Student: The target is a STAS domain-containing protein from Streptomyces.

Target sequence: MLQLIGRRDDLVIAALEGEVDFSTSERVRAAGELLLADCRCLVLDTASLTFIDSSGITALLTLWHRLHQQQGALVLAIPDAALRQRMRYLGLDNILCVTTTLHDALAQAQVLTTAPRPRLLQGEAGPT

Starting nanobody, numbered sequentially: QVQLQESGGGLVQAGGSLRLSCAASGRYLKYFALGWFRQAPGKEREFVATIAPGDGSTYYTDSVKGRFTISRDNAKNTVYLQMNSLKPDDTAVYYCAAEFALGDPSSRESDYDYWGQGTQVTVSS

In silico complex, binder last:
């Protein structure tokens, strides 16, 4: 299933968890589309993804297409080497941005987010 | 998902002190700014203080600077708000909140994705 982790400006970060197959892929697609309002970049962390089939991949490609239509991007953090190899075998690494770690996915996403966000806070370093 | 639970509210006389705690749990907490907001009766919820993930930089609204201190114990996943020199104007429900922060944390309530249920602080004159 798809779980919101957080949002910042036009960046959305979510976890893709469990099994994503013909019985669950529509729920994943629908949940993902709800997150796309004012979204330039969706980052999916797949660390807790246990299974994905062609139905699940189709759901992800549908979300990528929706983001692409609004000049956005879909980034997948895929720590599982077998799944990364499968993505390469299917040629999907030419369409989807795939990274190994969430940290690297967030770095890619920062390049893609351009919406201004006033940061008017004055911080205090040190003991406070 | 992030779960937040406040504690430590209560009744205190003006000039007194109170320490609020917020127990946090969840995946990816190390990427979250944790902060405090408050809502006085009949007013909008307002930013009080936040502490950044990583370097632990702290940020305060002007009306509490020098009186309130936010701190974070990463081993216990707990954030604290030490409130000193309390004034009747500090009376409010205090909420713990969490934001997935990629840089400097925000003072905007809409940027915080996870919220506690709040704890009442009442400062009597």
């Amino acid at each position: 299933m798809l779980q919101l982790i957080g949002r910042r400006d036009d960046l959305v970060i979510a976890a893709l968890e469990g099994e994503v197959d013909f019985s669950t892929s529509e729920r994943v697609r629908a949940a993902g589309e709800l997150l796309l309002a004012d979204c330039r970049c969706l980052v999916l962390d797949t660390a807790s993804l246990t299974f994905i089939d062609s139905s699940g991949i189709t759901a992800l490609l549908t979300l990528w297409h929706r983001l692409h239509q609004q000049q956005g991007a879909l980034v997948l953090a895929i720590p599982d080497a077998a799944l990364r190899q499968r993505m390469r075998y299917l040629g999907l690494d030419n369409i989807l941005c795939v990274t190994t770690t969430l940290h690297d996915a967030l770095a890619q996403a920062q390049v893609l987010t351009t919406a201004p966000r006033p940061r008017l806070l004055q911080g205090e370093a040190g003991p406070t | 998902q992030v779960q937040l639970q406040e504690s430590g509210g209560g009744l205190v006389q003006a000039g007194g002190s109170l320490r609020l705690s917020c127990a946090a749990s969840g995946r990816y907490l190390k990427y979250f700014a944790l902060g405090w907001f408050r809502q006085a009766p009949g007013k909008e919820r307002e930013f009080v203080a936040t502490i950044a993930p990583g370097d632990g930089s702290t940020y305060y609204t002007d009306s509490v600077k020098g009186r309130f201190t936010i701190s974070r114990d990463n081993a216990k996943n707990t954030v604290y708000l030490q409130m000193n020199s309390l004034k009747p104007d500090d009376t409010a429900v205090y909420y713990c909140a969490a934001e997935f922060a990629l840089g400097d944390p925000s003072s905007r309530e809409s940027d915080y994705d996870y919220w506690g249920q709040g704890t009442q602080v009442t400062v009597s004159s």

All structures and effects here come from computation, not from experiment.

What does D111→E do to the binder?

Tutor: Predicted affinity falls. D111, in CDR3, forms a salt bridge with target R117, and the variant cannot be placed reliably. Glutamate keeps the charge, so its extra length may be the difficulty.

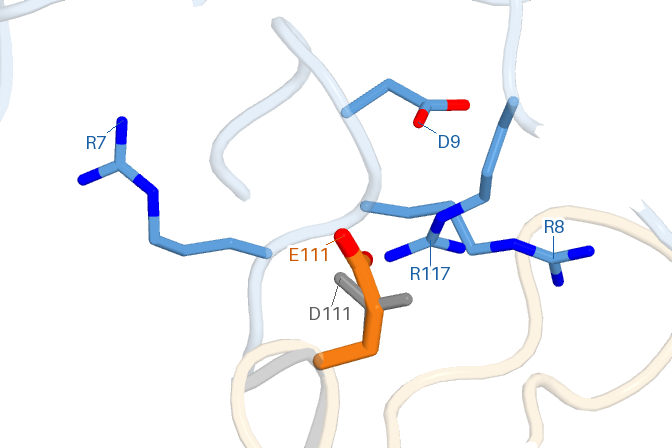
D111→E overlaid on the earlier pose near target R7, R8, D9 and R117, with the old side chain gray, the new orange and the target blue. These views use one predicted model apiece and draw its polar contacts as dashes; the text goes by what most predictions agree on, which may be fewer bonds.

Student: What about A101→L/L102→F/G103→P/D111→R?

Tutor: This design underperforms in silico, and its pose is uncertain. Binder A101 and G103 only graze target R8, while binder L102 rests against target L11, L106 and Q110. Added bulk, a stiffer loop or a positive charge facing target R117 could each be responsible.

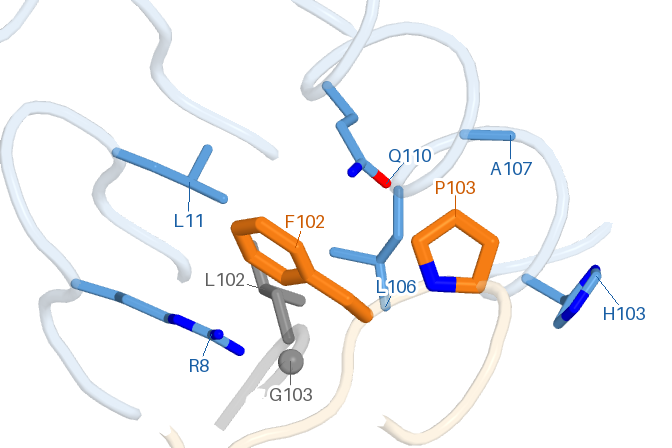
L102→F and G103→P with target R8, L11, H103, L106, A107 and Q110.

Student: And D111→V?

Tutor: It is predicted to bind more weakly, again without a dependable pose. Valine cannot pair with target R117. Since glutamate also fares poorly, the starting design seems to need aspartate's shape as well as its charge.

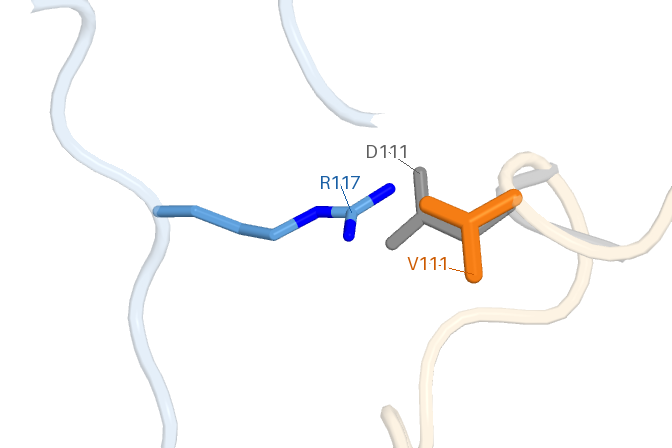
D111→V overlaid on the earlier pose, with target R117.

Student: How does Y31→F/D104→G/S106→P/Y114→T fare?

Tutor: Predicted binding is weaker. In the incumbent, Y31 of CDR1 touches target L102, D104 and S106 meet target R119, and Y114 hydrogen-bonds to the backbone of target L4 and I5. Threonine may be too short to replace Y114, but no clear pose emerges and the replacements cannot be separated.

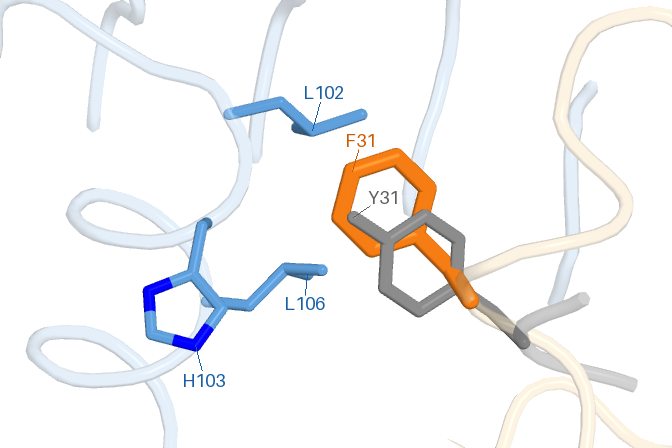
Y31→F with target L102, H103 and L106.

Student: What happens with binder L102→Y alone?

Tutor: It is predicted to be harmful. The leucine lies against target L11, L106 and Q110. A larger, hydroxyl-bearing ring may suit that mostly nonpolar patch poorly, though its placement is unresolved.

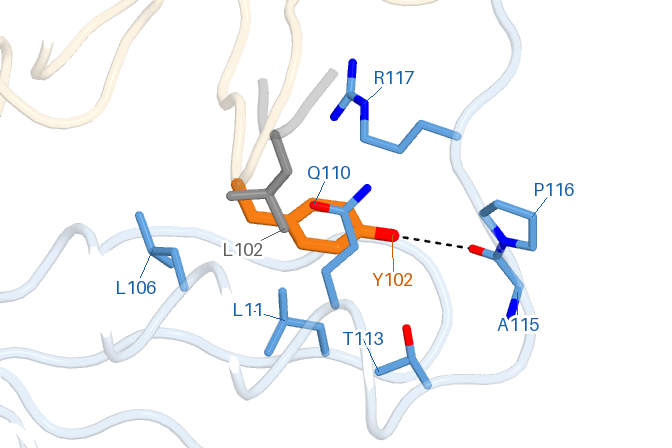
L102→Y with target L11, L106, Q110, T113, A115, P116 and R117.

Student: And Y28→W/Y31→N/Y59→N/D104→T?

Tutor: Predicted affinity drops. Binder Y28 leans on target I5 and hydrogen-bonds to target D45, a bond that tryptophan may not reproduce. The asparagines remove rings that touch target L102 and L121, while D104 binds target R119 through its backbone. With no trustworthy pose, the cause stays open.

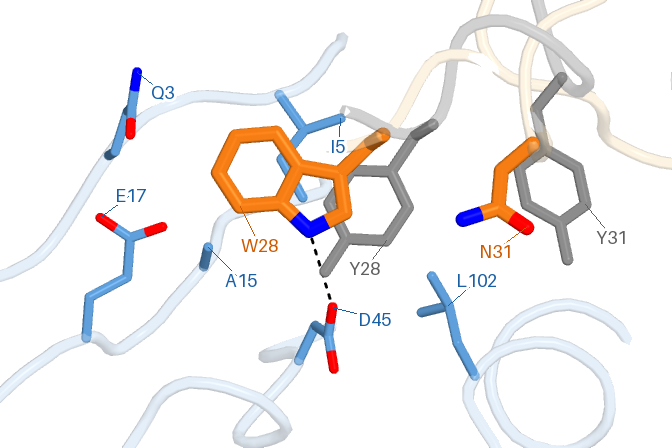
Y28→W and Y31→N with target Q3, I5, A15, E17, D45 and L102.

Student: What does F100→Y do?

Tutor: The design is predicted to bind more weakly. F100, in CDR3, sits among target I5, I13 and L106. Burying a hydroxyl in such hydrophobic surroundings is plausibly costly, although the variant's pose is too uncertain to show this.

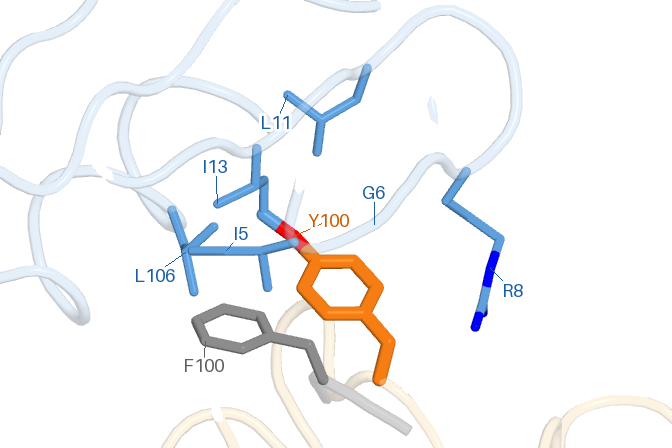
F100→Y with target I5, G6, R8, L11, I13 and L106.

Student: What about D113→M?

Tutor: Predicted affinity rises sharply, and this becomes the incumbent. D113, late in CDR3, touches target G6 and hydrogen-bonds to the backbone of target R7. Methionine gives up that bond but lies against both L4 and G6, suggesting that this stretch of strand prefers a nonpolar partner. Elsewhere, binder Y31 gains contact with target L106 while binder L102 loses it.

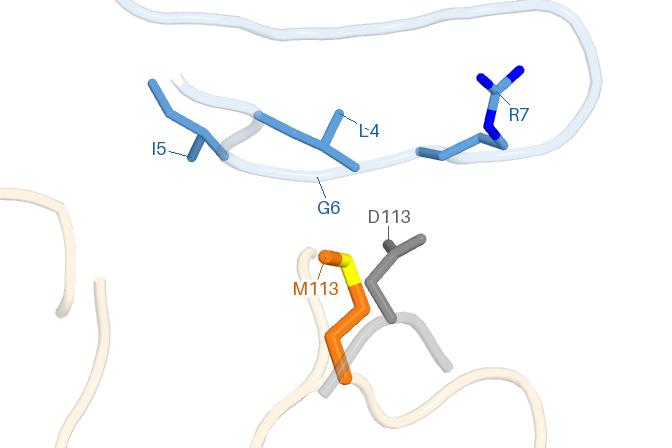
D113→M with target L4, I5, G6 and R7.

Student: How about S106→R?

Tutor: It outperforms in silico and is kept. Serine touches target R119, whereas arginine runs alongside target R8 and forms a salt bridge with target D9. That pairing and the added contact apparently outweigh having two positive charges close together.

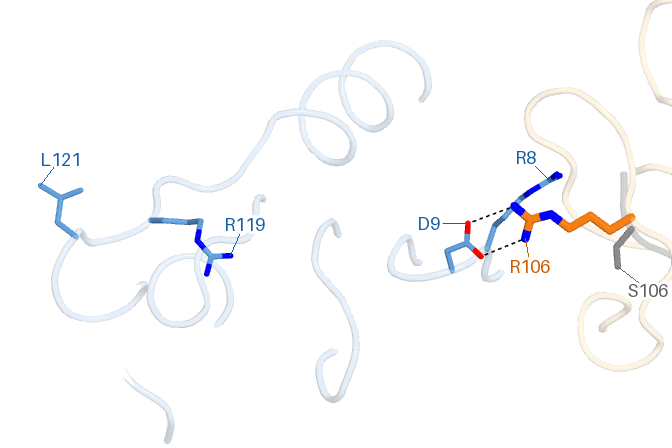
S106→R with target R8, D9, R119 and L121.

Student: What comes of Y31→R/E99→Q/L102→M/Y114→S?

Tutor: Predicted binding is much weaker. Binder R31 keeps contact with target L102 but not L106, Q99 loses the salt bridge to target R8, and S114 lacks the tyrosine's hydrogen bond to the backbone of target I5. Binder M102 adds contact with target R8 and L11, yet the pose moves and binder Y28 no longer rests on target D45 and L102. The lost aromatic rings may matter, but neither replacement is isolated.

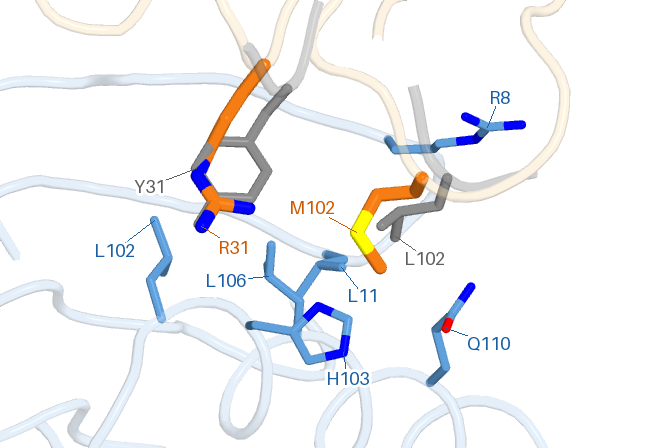
L102→M and Y31→R with target R8, L11, L102, H103, L106 and Q110.

Student: And F32→M/F100→Q/R106→Q/M113→N?

Tutor: This underperforms badly in silico, with no reliable placement. In the incumbent, F32 and F100 both touch target I5, M113 covers target L4 and G6, and R106 pairs with target D9. Making positions 100 and 113 polar while removing that charge probably weakens several anchors together.

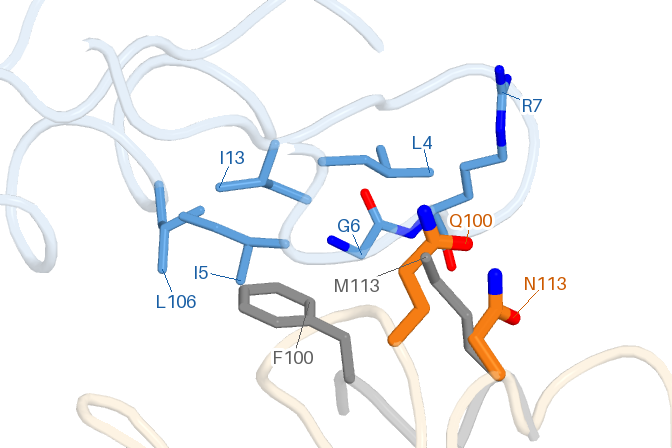
F100→Q and M113→N overlaid on the earlier pose, with target L4, I5, G6, R7, I13 and L106.

Student: What about Y31→H/E99→Q/F100→W/L102→F?

Tutor: Predicted affinity falls steeply. Binder H31 loses target L106, and Q99 loses the salt bridge to target R8. W100 keeps the phenylalanine's hydrophobic neighbors but not its backbone hydrogen bond to R8, while binder F102 adds target L11. The bigger side chains may crowd the site, though the blame cannot be assigned.

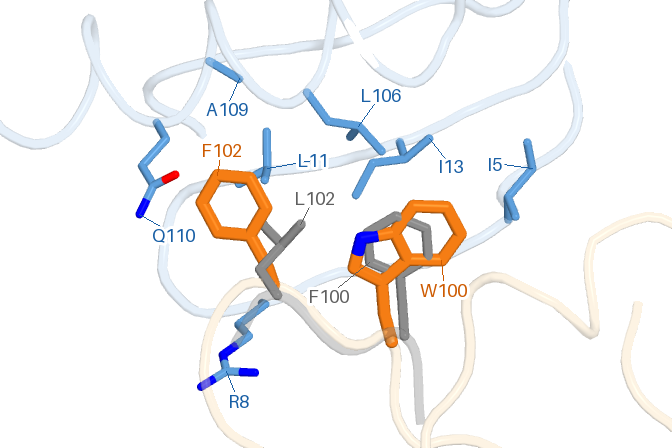
F100→W and L102→F with target I5, R8, L11, I13, L106, A109 and Q110.

Student: What does E99→Q do by itself?

Tutor: It is predicted to be harmless, with no real gain, so the incumbent stays. The salt bridge to target R8 dwindles to a glancing contact, the pose adjusts, and binder F100 leaves target I5. The bridge therefore looks dispensable, and its loss alone is unlikely to explain the two combinations containing this replacement.

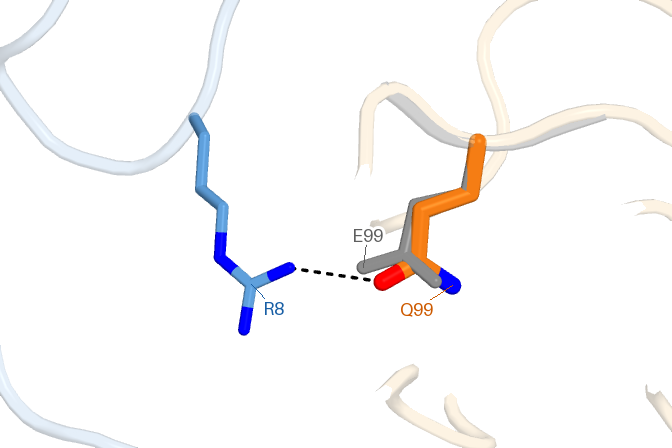
E99→Q with target R8, the old binder overlaid on the new pose.

Student: And F100→V?

Tutor: The design is predicted to bind far more weakly. Valine retains contact with target G6 and I13 and the backbone hydrogen bond to target R8, but it misses I5 and L106, and the pose changes. Being hydrophobic seems insufficient without the ring's reach. Since E99→Q loses the I5 contact harmlessly, reaching target L106 may matter more.

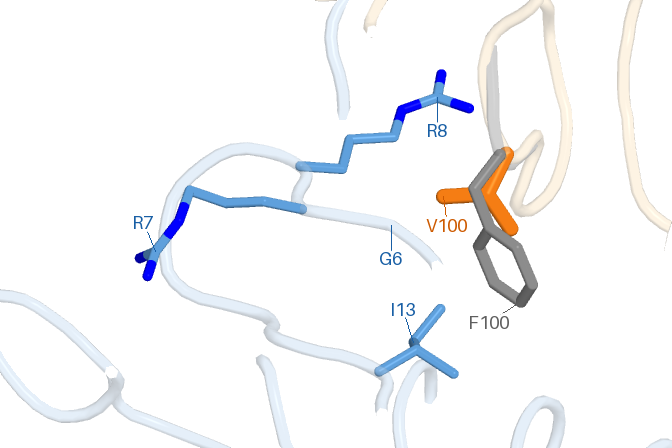
F100→V with target G6, R7, R8 and I13, the old binder overlaid on the new pose.

Student: How does K30→M/S57→R/Y59→K/D104→E fare?

Tutor: Predicted binding is stronger, and all these replacements are carried forward. Binder position 30 in CDR1 and positions 57 and 59 in CDR2 have no persistent target contact in either the incumbent or the variant. E104 keeps the backbone hydrogen bond that D104 makes to target R8, and binder F100 loses contact with target I5. These contacts do not explain the gain, and no single replacement can take credit.

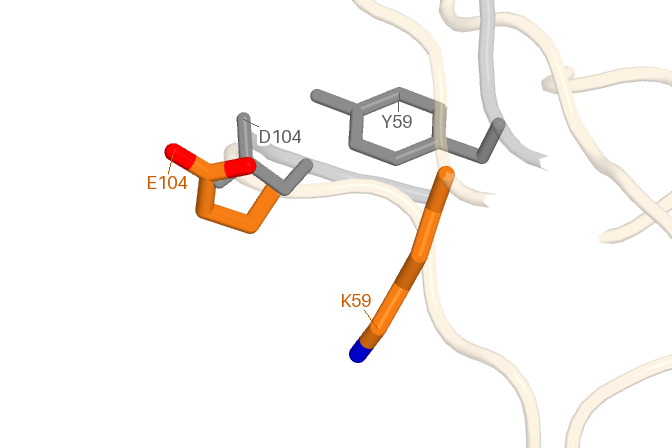
D104→E and Y59→K, with no target residue close enough to be drawn.

Student: Which design is best overall?

Tutor: The one carrying K30→M/S57→R/Y59→K/D104→E/S106→R/D113→M. It is predicted to bind far more tightly than the start, and its modelled interface is confident.

Final sequence: QVQLQESGGGLVQAGGSLRLSCAASGRYLMYFALGWFRQAPGKEREFVATIAPGDGRTKYTDSVKGRFTISRDNAKNTVYLQMNSLKPDDTAVYYCAAEFALGEPRSRESDYMYWGQGTQVTVSS

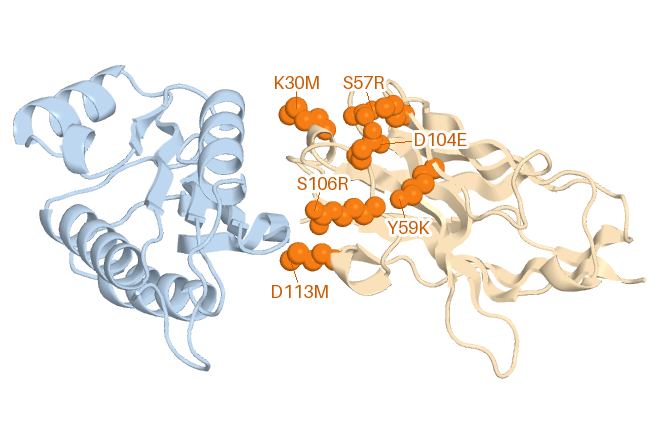
The whole final complex, with the target pale blue, the binder pale orange and side chains that differ from the start as orange spheres.

Student: What does this target want from a binder?

Tutor: The predictions favor nonpolar cover over its strands and the neighboring helix, edged with polar contacts. In CDR3, that means phenylalanine at 100 against target I13 and L106, methionine at 113 against target L4 and G6, and leucine at 102 against target R8, L11 and Q110. Arginine at 106 pairs with target D9, and the backbone at 100 and 104 hydrogen-bonds to target R8. The charge at binder 99 appears optional.

In CDR1, binder Y28, Y31 and F32 together cover target I5, A15, L102 and L106, while binder R27 pairs with target E17 and D45. Binder Y114 bonds to the backbone of target I5. None of these is changed alone, so their individual importance is less certain.

The predictions argue against shrinking F100, putting tyrosine at binder 100 or 102, and returning to aspartate at 113. They also favor leaving D111 alone, although that evidence comes from the starting design and its salt bridge is absent from the final interface.